Student: We are looking at a heavy metal-responsive transcriptional regulator from Pseudonocardia, possibly just one domain of it, and an 87-residue minibinder.

Target: MRIGQLAARTGVRVRTIRFYEQAGLLPAPERTPGGLREYDEEAVTRLRFTRSAQSLGLSLAQIAEVLRVRDQQGPPCEHVTELIENHIETVEAKIGDLVALRDDLRARVPQGARPDPGRCRGGQVCYLIEDPSEAHAE

Starting binder: SNEELEDIFEEAMNAVNNGGSMDEFMDLLVELFEFLQENLSRETFEMIMRMLEEVLEALKQRGGSIQAQRLVQDFMEIFQKWYEQNQ

Modelled complex:
Amino acid sequence: MRIGQLAARTGVRVRTIRFYEQAGLLPAPERTPGGLREYDEEAVTRLRFTRSAQSLGLSLAQIAEVLRVRDQQGPPCEHVTELIENHIETVEAKIGDLVALRDDLRARVPQGARPDPGRCRGGQVCYLIEDPSEAHAE
Amino acid sequence: SNEELEDIFEEAMNAVNNGGSMDEFMDLLVELFEFLQENLSRETFEMIMRMLEEVLEALKQRGGSIQAQRLVQDFMEIFQKWYEQNQ
């Protein structure tokens, strides 16, 4: 199929398909006698996989490696499982950071009272930010 | 031209502010890569890298998707590697 047909079938723009060739996610296509790019069903499979993996937050380098493993060794299920497990760990670390931030913000808000400007020392803008020990209202 | 680069950057920042799709980010990043390939210089490379750092920071502050942040990070690595190989 020609590049325009590949784009229509996959929802991937022509410019992006050419970039994926440069990035190693697609092999260099065969050429017609007229010099036009010719793609097969394997190109559709690779593009659909690439888009699905990107939607999960996998890097282009990781996706390219999965495709290389598949090309050389067959179905890459074990390698993909490891990538997903590592990605879950990354996402869990980010959740932990956000929880810590939420808890820090909550601890800075005075309970049951309005903020007291008299607790700001000279040379500070606001004790709620600059001196969190002063924010521990009881 | 610098005007062309500024237009691409403004589109990227608009996509951040309006919750642009992964496809919009992909198109803009590929366009930036093509611009670097056609206008190779240290100045162009450094300007693009500063623009991408600003886009990434805006995505983090706005809570832009982890996928969009990853894509911008991927392209920063791609630009760095390509520039090192082609200077």

Where do they meet?

Tutor: Binder helix 2 runs across target R13, R15, T16, F19 and Y20, and reaches R51. Binder helix 4 also touches F19, along with target S55, G57, S59, L60 and K94. The site thus offers aromatic surface flanked by positive charges. Every structure and outcome we discuss is computed, not measured. Each step makes substitutions in the binder and is judged against the incumbent, the best design so far.

Student: What does D27N/E31D do?

Tutor: Predicted affinity is higher, and this becomes the incumbent. N27 gives up a salt bridge to target R13 but hydrogen bonds with R13 and T16. The shorter D31 pairs with both R13 and R15, where E31 reached only R15. This richer polar network may explain the gain.

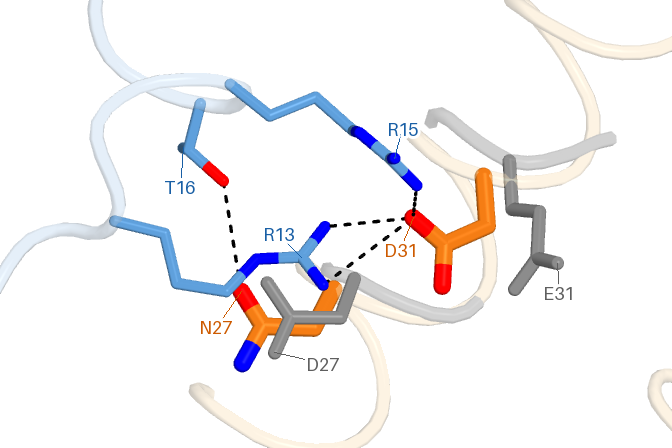
D27N/E31D beside target R13, R15 and T16, with old side chains gray, new ones orange and target residues blue. The close-ups each come from a single predicted structure, whose polar contacts are dashed; the discussion ignores those that don't recur across predictions.

Student: And D23F/M26D?

Tutor: It is expected to be a much weaker binder, with no reliable placement on the target. D23 had a salt bridge to target R51, and M26 lay against T16, F19 and Y20. Putting a charge on that largely aromatic surface is plausibly costly, though both residues change together.

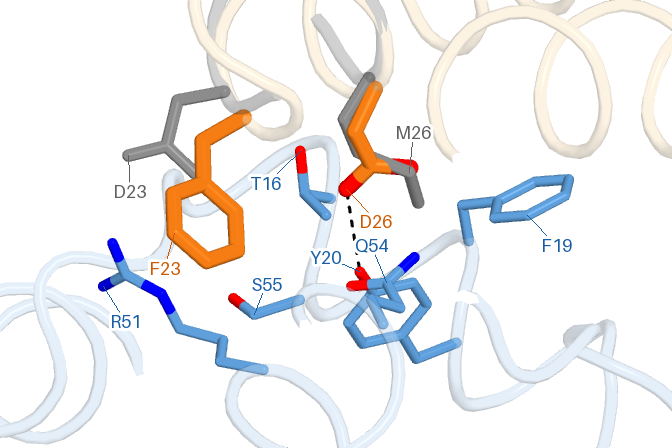
D23F/M26D with target T16, F19, Y20, R51, Q54 and S55.

Student: How about F33D/R70G?

Tutor: That is a predicted loss. D33 still touches target F19, but a carboxylate is a poor substitute for a ring there. G70 loses the arginine's contact with target S59, and glycine tends to destabilize helices. Either could be responsible.

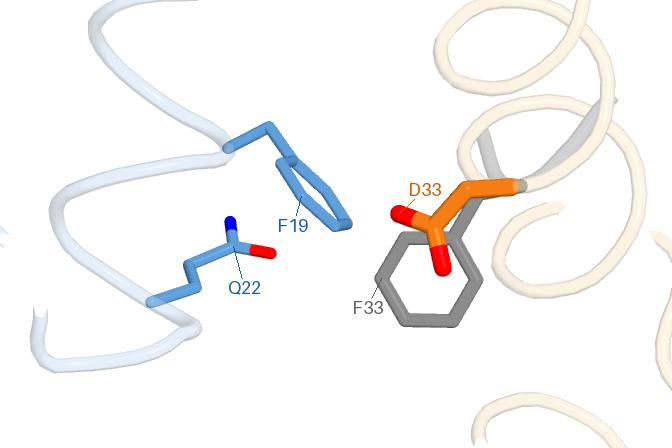
F33D near target F19 and Q22.

Student: What happens with M26R/I66S?

Tutor: The design is far less likely to bind, by the model, and no dependable complex emerges. Position 26 again trades its hydrophobic side chain for a charge, while position 66 loses the isoleucine that rested against target K94. The shared change suggests that 26 needs to stay nonpolar.

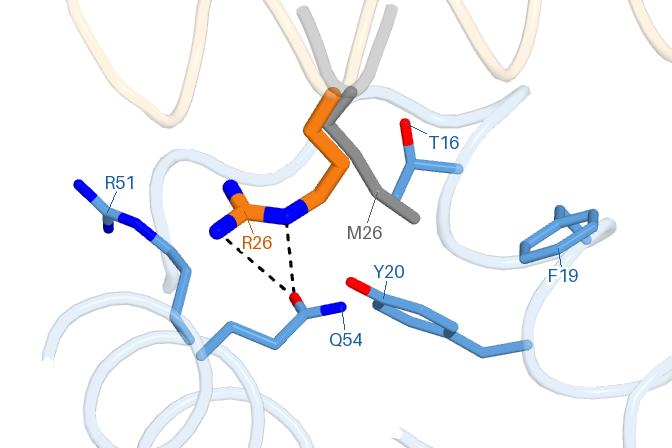
M26R among target T16, F19, Y20, R51 and Q54.

Student: What about F33Y/E34Q?

Tutor: Predicted affinity is about the same, so the incumbent stays. Tyrosine keeps a ring against target F19, and Q34 replaces the salt bridge to target R15 with a hydrogen bond. Both apparently preserve enough of the original chemistry.

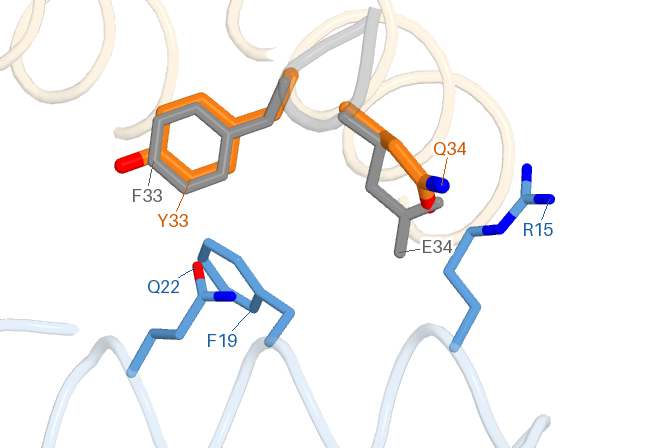
F33Y/E34Q with target R15, F19 and Q22.

Student: And V30I/F33L?

Tutor: This is a poorer predicted binder. Both new residues still touch target F19, but 33 is no longer aromatic, and position 30 loses target T16. Binder M26 also leaves T16, and N27 loses hydrogen bonds to T16 and the R13 backbone. Extra bulk at 30 may displace its neighbors.

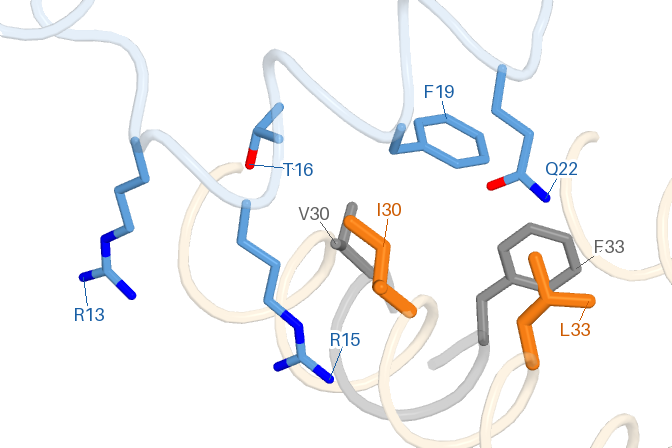
V30I/F33L near target R13, R15, T16, F19 and Q22.

Student: How does D23E/F75Y fare?

Tutor: It brings a large predicted loss, with no trustworthy bound structure to inspect. Glutamate lengthens the acid that paired with target R51, and tyrosine adds a hydroxyl to a ring that lay against target F19. The hydroxyl may have no room or partner, but that is conjecture.

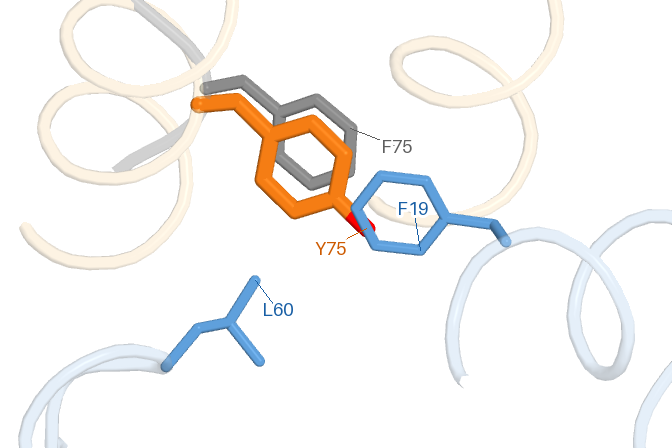
F75Y laid onto the earlier design's pose, with target F19 and L60.

Student: What about N27D/F75H?

Tutor: Predicted affinity is far lower, and again the binder has no convincing position. Aspartate at 27 already paired with target R13 in the starting design, so suspicion falls on H75. Like tyrosine, it makes the ring beside target F19 more polar.

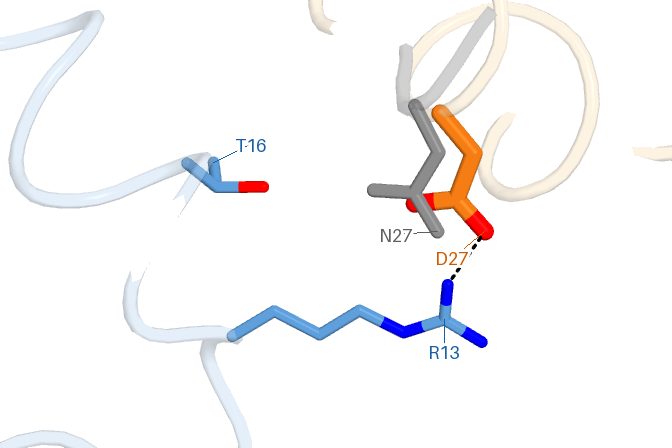
N27D beside target R13 and T16.

Student: And V30I/I78V?

Tutor: We expect a weaker binder. I30 keeps the valine's target partners, R15, T16 and F19, and V78 still reaches F19. Binder R70 gains a hydrogen bond to the target G57 backbone, but N27 loses its bonds to R13 and T16. Both isoleucine variants disturb N27, which suggests crowding at 30.

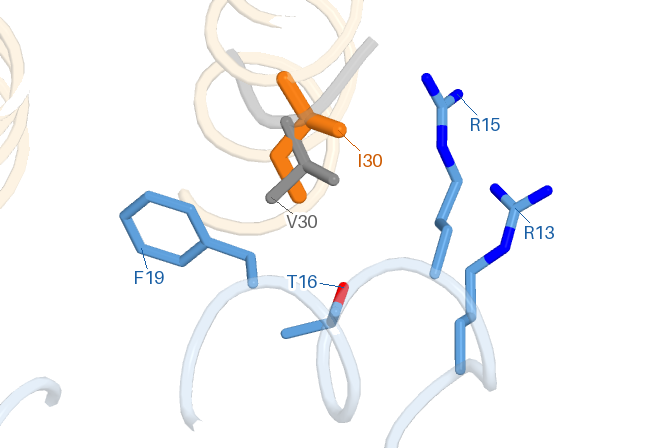
V30I among target R13, R15, T16 and F19.

Student: What does V30L/E34G do?

Tutor: It is a far poorer predicted binder. L30 gains a backbone hydrogen bond with target R15 but loses T16, while G34 abandons the salt bridge to R15. Binder M26 comes off target F19, and N27 again sheds hydrogen bonds. Bulk at 30 and a helical glycine could both contribute.

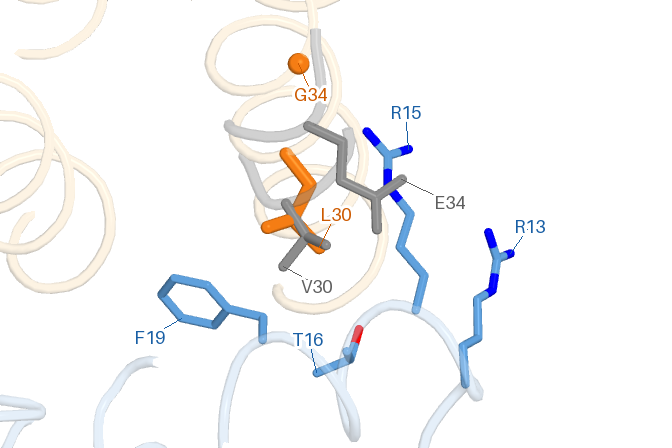
V30L/E34G with target R13, R15, T16 and F19.

Student: How about V30A/R70Q?

Tutor: There is no clear predicted change, and neither is kept. A30 touches only target T16, but binder D31 settles against target R15 and F33 against target Q22, perhaps compensating. Q70 retains the contact with target S59. Here, shrinking 30 seems easier to accommodate than enlarging it.

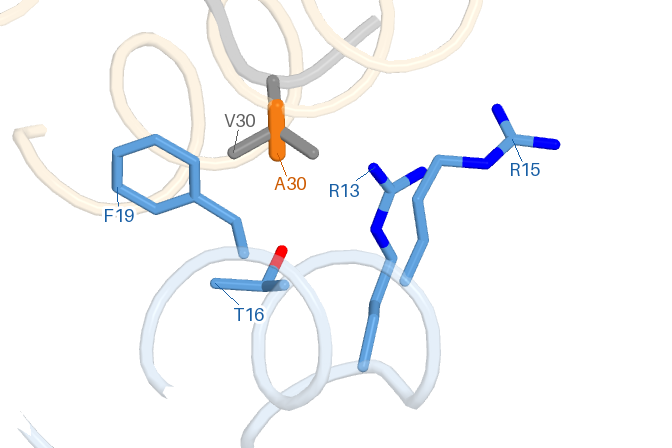
V30A near target R13, R15, T16 and F19.

Student: And E34D/R70Q?

Tutor: This gives a predicted gain, and both join the incumbent. D34 holds the salt bridge to target R15 with a shorter side chain, and Q70 touches target S59 as arginine did. The contacts hardly explain it. A less flexible acid might help, as might less positive charge facing an arginine-rich site.

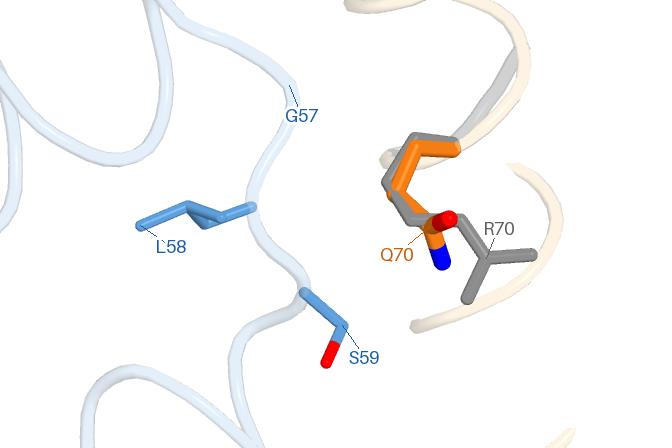
R70Q beside target G57, L58 and S59.

Student: What happens with E10Q/M22L?

Tutor: The design is more likely to bind, by the model, and becomes the incumbent. Binder M22 only grazed target Q54, whereas L22 rests against it, although binder Q67 loses a contact with target L56. Position 10, in helix 1, has no consistent target contact either way. The leucine is the more visible explanation, but it is never tested alone.

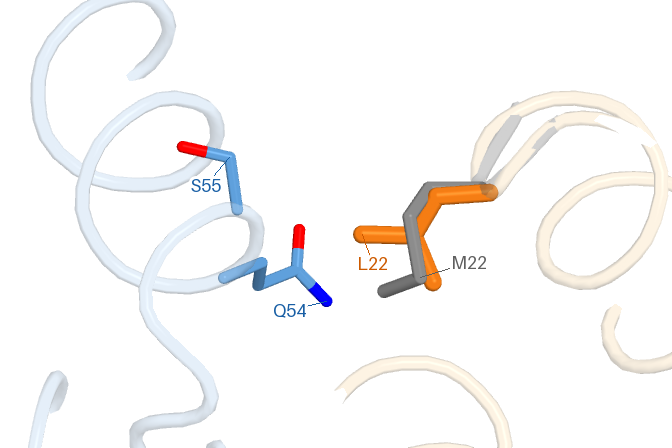
M22L near target Q54 and S55.

Student: What about F33Y/I66L?

Tutor: Predicted affinity is essentially unchanged, so the incumbent stands. Y33 keeps target F19 while losing a contact with target Q22, and L66 meets target K94 as isoleucine did. Again, either aromatic ring seems acceptable at 33.

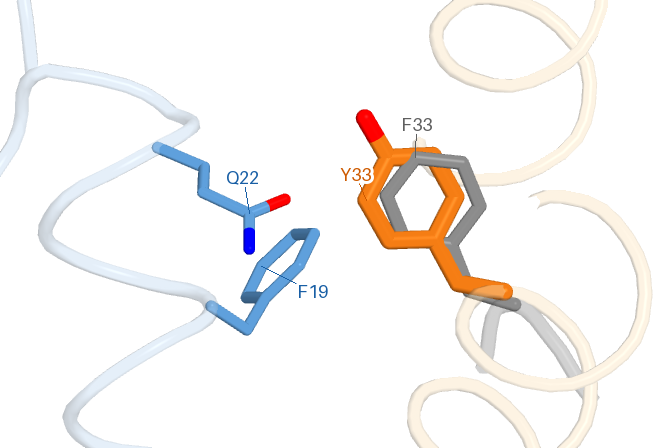
F33Y with target F19 and Q22.

Student: How does D23F/N27D fare?

Tutor: It is expected to be a stronger binder, and both substitutions carry forward. F23 exchanges the salt bridge to target R51 for packing against R51 and Q54, whose long side chains can support a ring. D27 regains its salt bridge to target R13 while keeping hydrogen bonds to T16 and the R13 backbone. Binder L22 loses Q54, and M26 loses T16.

Student: But both appeared in large predicted losses.

Tutor: Yes, paired with M26D and F75H. That strengthens the case against those partners, although the surrounding sequence has also changed.

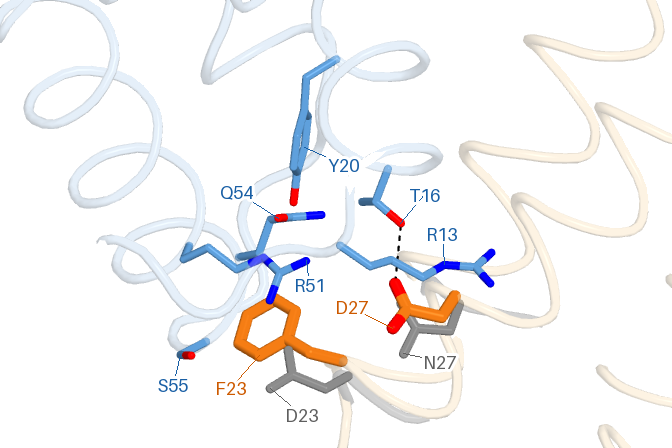
D23F/N27D with target R13, T16, Y20, R51, Q54 and S55.

Student: And V16I/I78V?

Tutor: The predictions show no real difference, and neither is kept. Binder position 16 makes no lasting target contact with either residue, and V78 still touches target F19. This suggests that V30I caused the earlier loss with I78V.

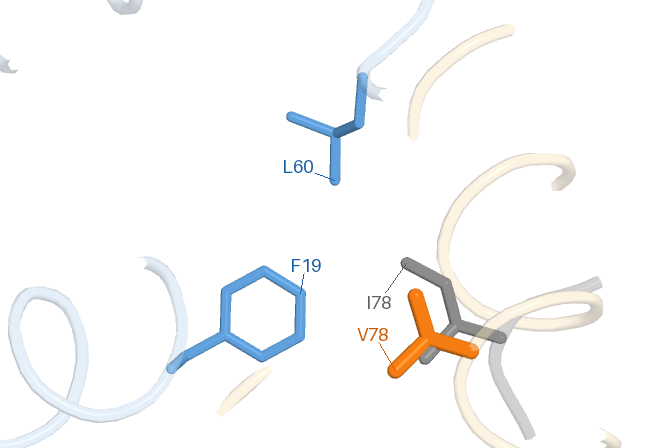
I78V near target F19 and L60.

Student: What does M26D/V30A do?

Tutor: Predicted affinity is much lower. D26 hydrogen bonds to target Y20 and forms a salt bridge with R51, but loses F19, while A30 loses target R15. Since V30A was tolerated earlier, D26 is the likelier cause. New polar bonds apparently cannot repay the loss of methionine's hydrophobic cover.

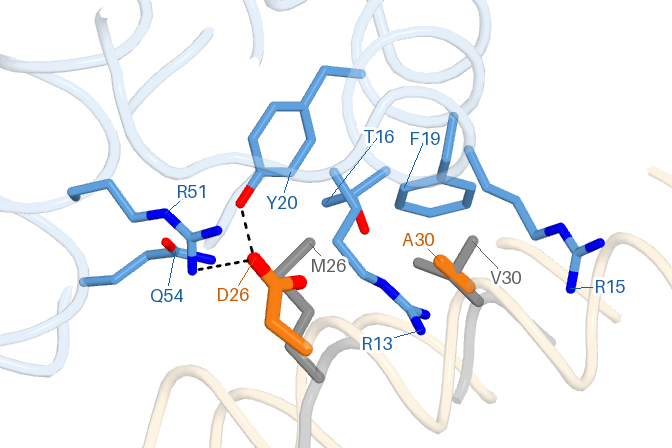
M26D/V30A among target R13, R15, T16, F19, Y20, R51 and Q54.

Student: Which design comes out best?

Tutor: The incumbent carrying E10Q/M22L/D23F/E31D/E34D/R70Q, with position 27 back at its original aspartate. It is a far better predicted binder than the start, and its interface is confidently modelled.

Final binder: SNEELEDIFQEAMNAVNNGGSLFEFMDLLVDLFDFLQENLSRETFEMIMRMLEEVLEALKQRGGSIQAQQLVQDFMEIFQKWYEQNQ

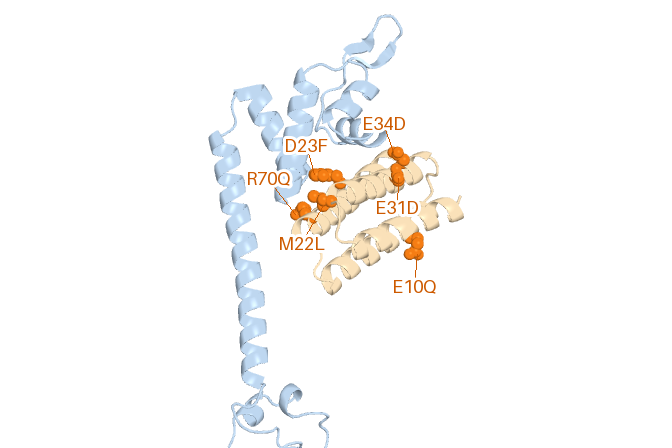
The whole final complex, with the target pale blue, the binder pale orange and side chains that differ from the start as orange spheres.

Student: So what does this target want from a binder?

Tutor: The predictions favor a hydrophobic cluster around target F19, built from binder M26, V30, F33, F75 and I78. They favor methionine at 26, also covering target Y20, a small side chain at 30, an aromatic ring at 33 and phenylalanine at 75. Valine seems tolerable at 78.

Beside that cluster, they favor short acids at 27, 31 and 34 to engage target R13 and R15, with 27 also bonding to T16, and a phenylalanine at 23 against target R51 and Q54. Along helix 4, the best design keeps Q67 and D74 bonded to the target backbone at S55 and L60, Q70 against S59, and I66 against K94.

Substitutions come in pairs, so individual credit is inferred. Still, the predictions argue against charge at 26, a more polar ring at 75, extra bulk at 30, losing the ring at 33, and glycine in the contacting helices.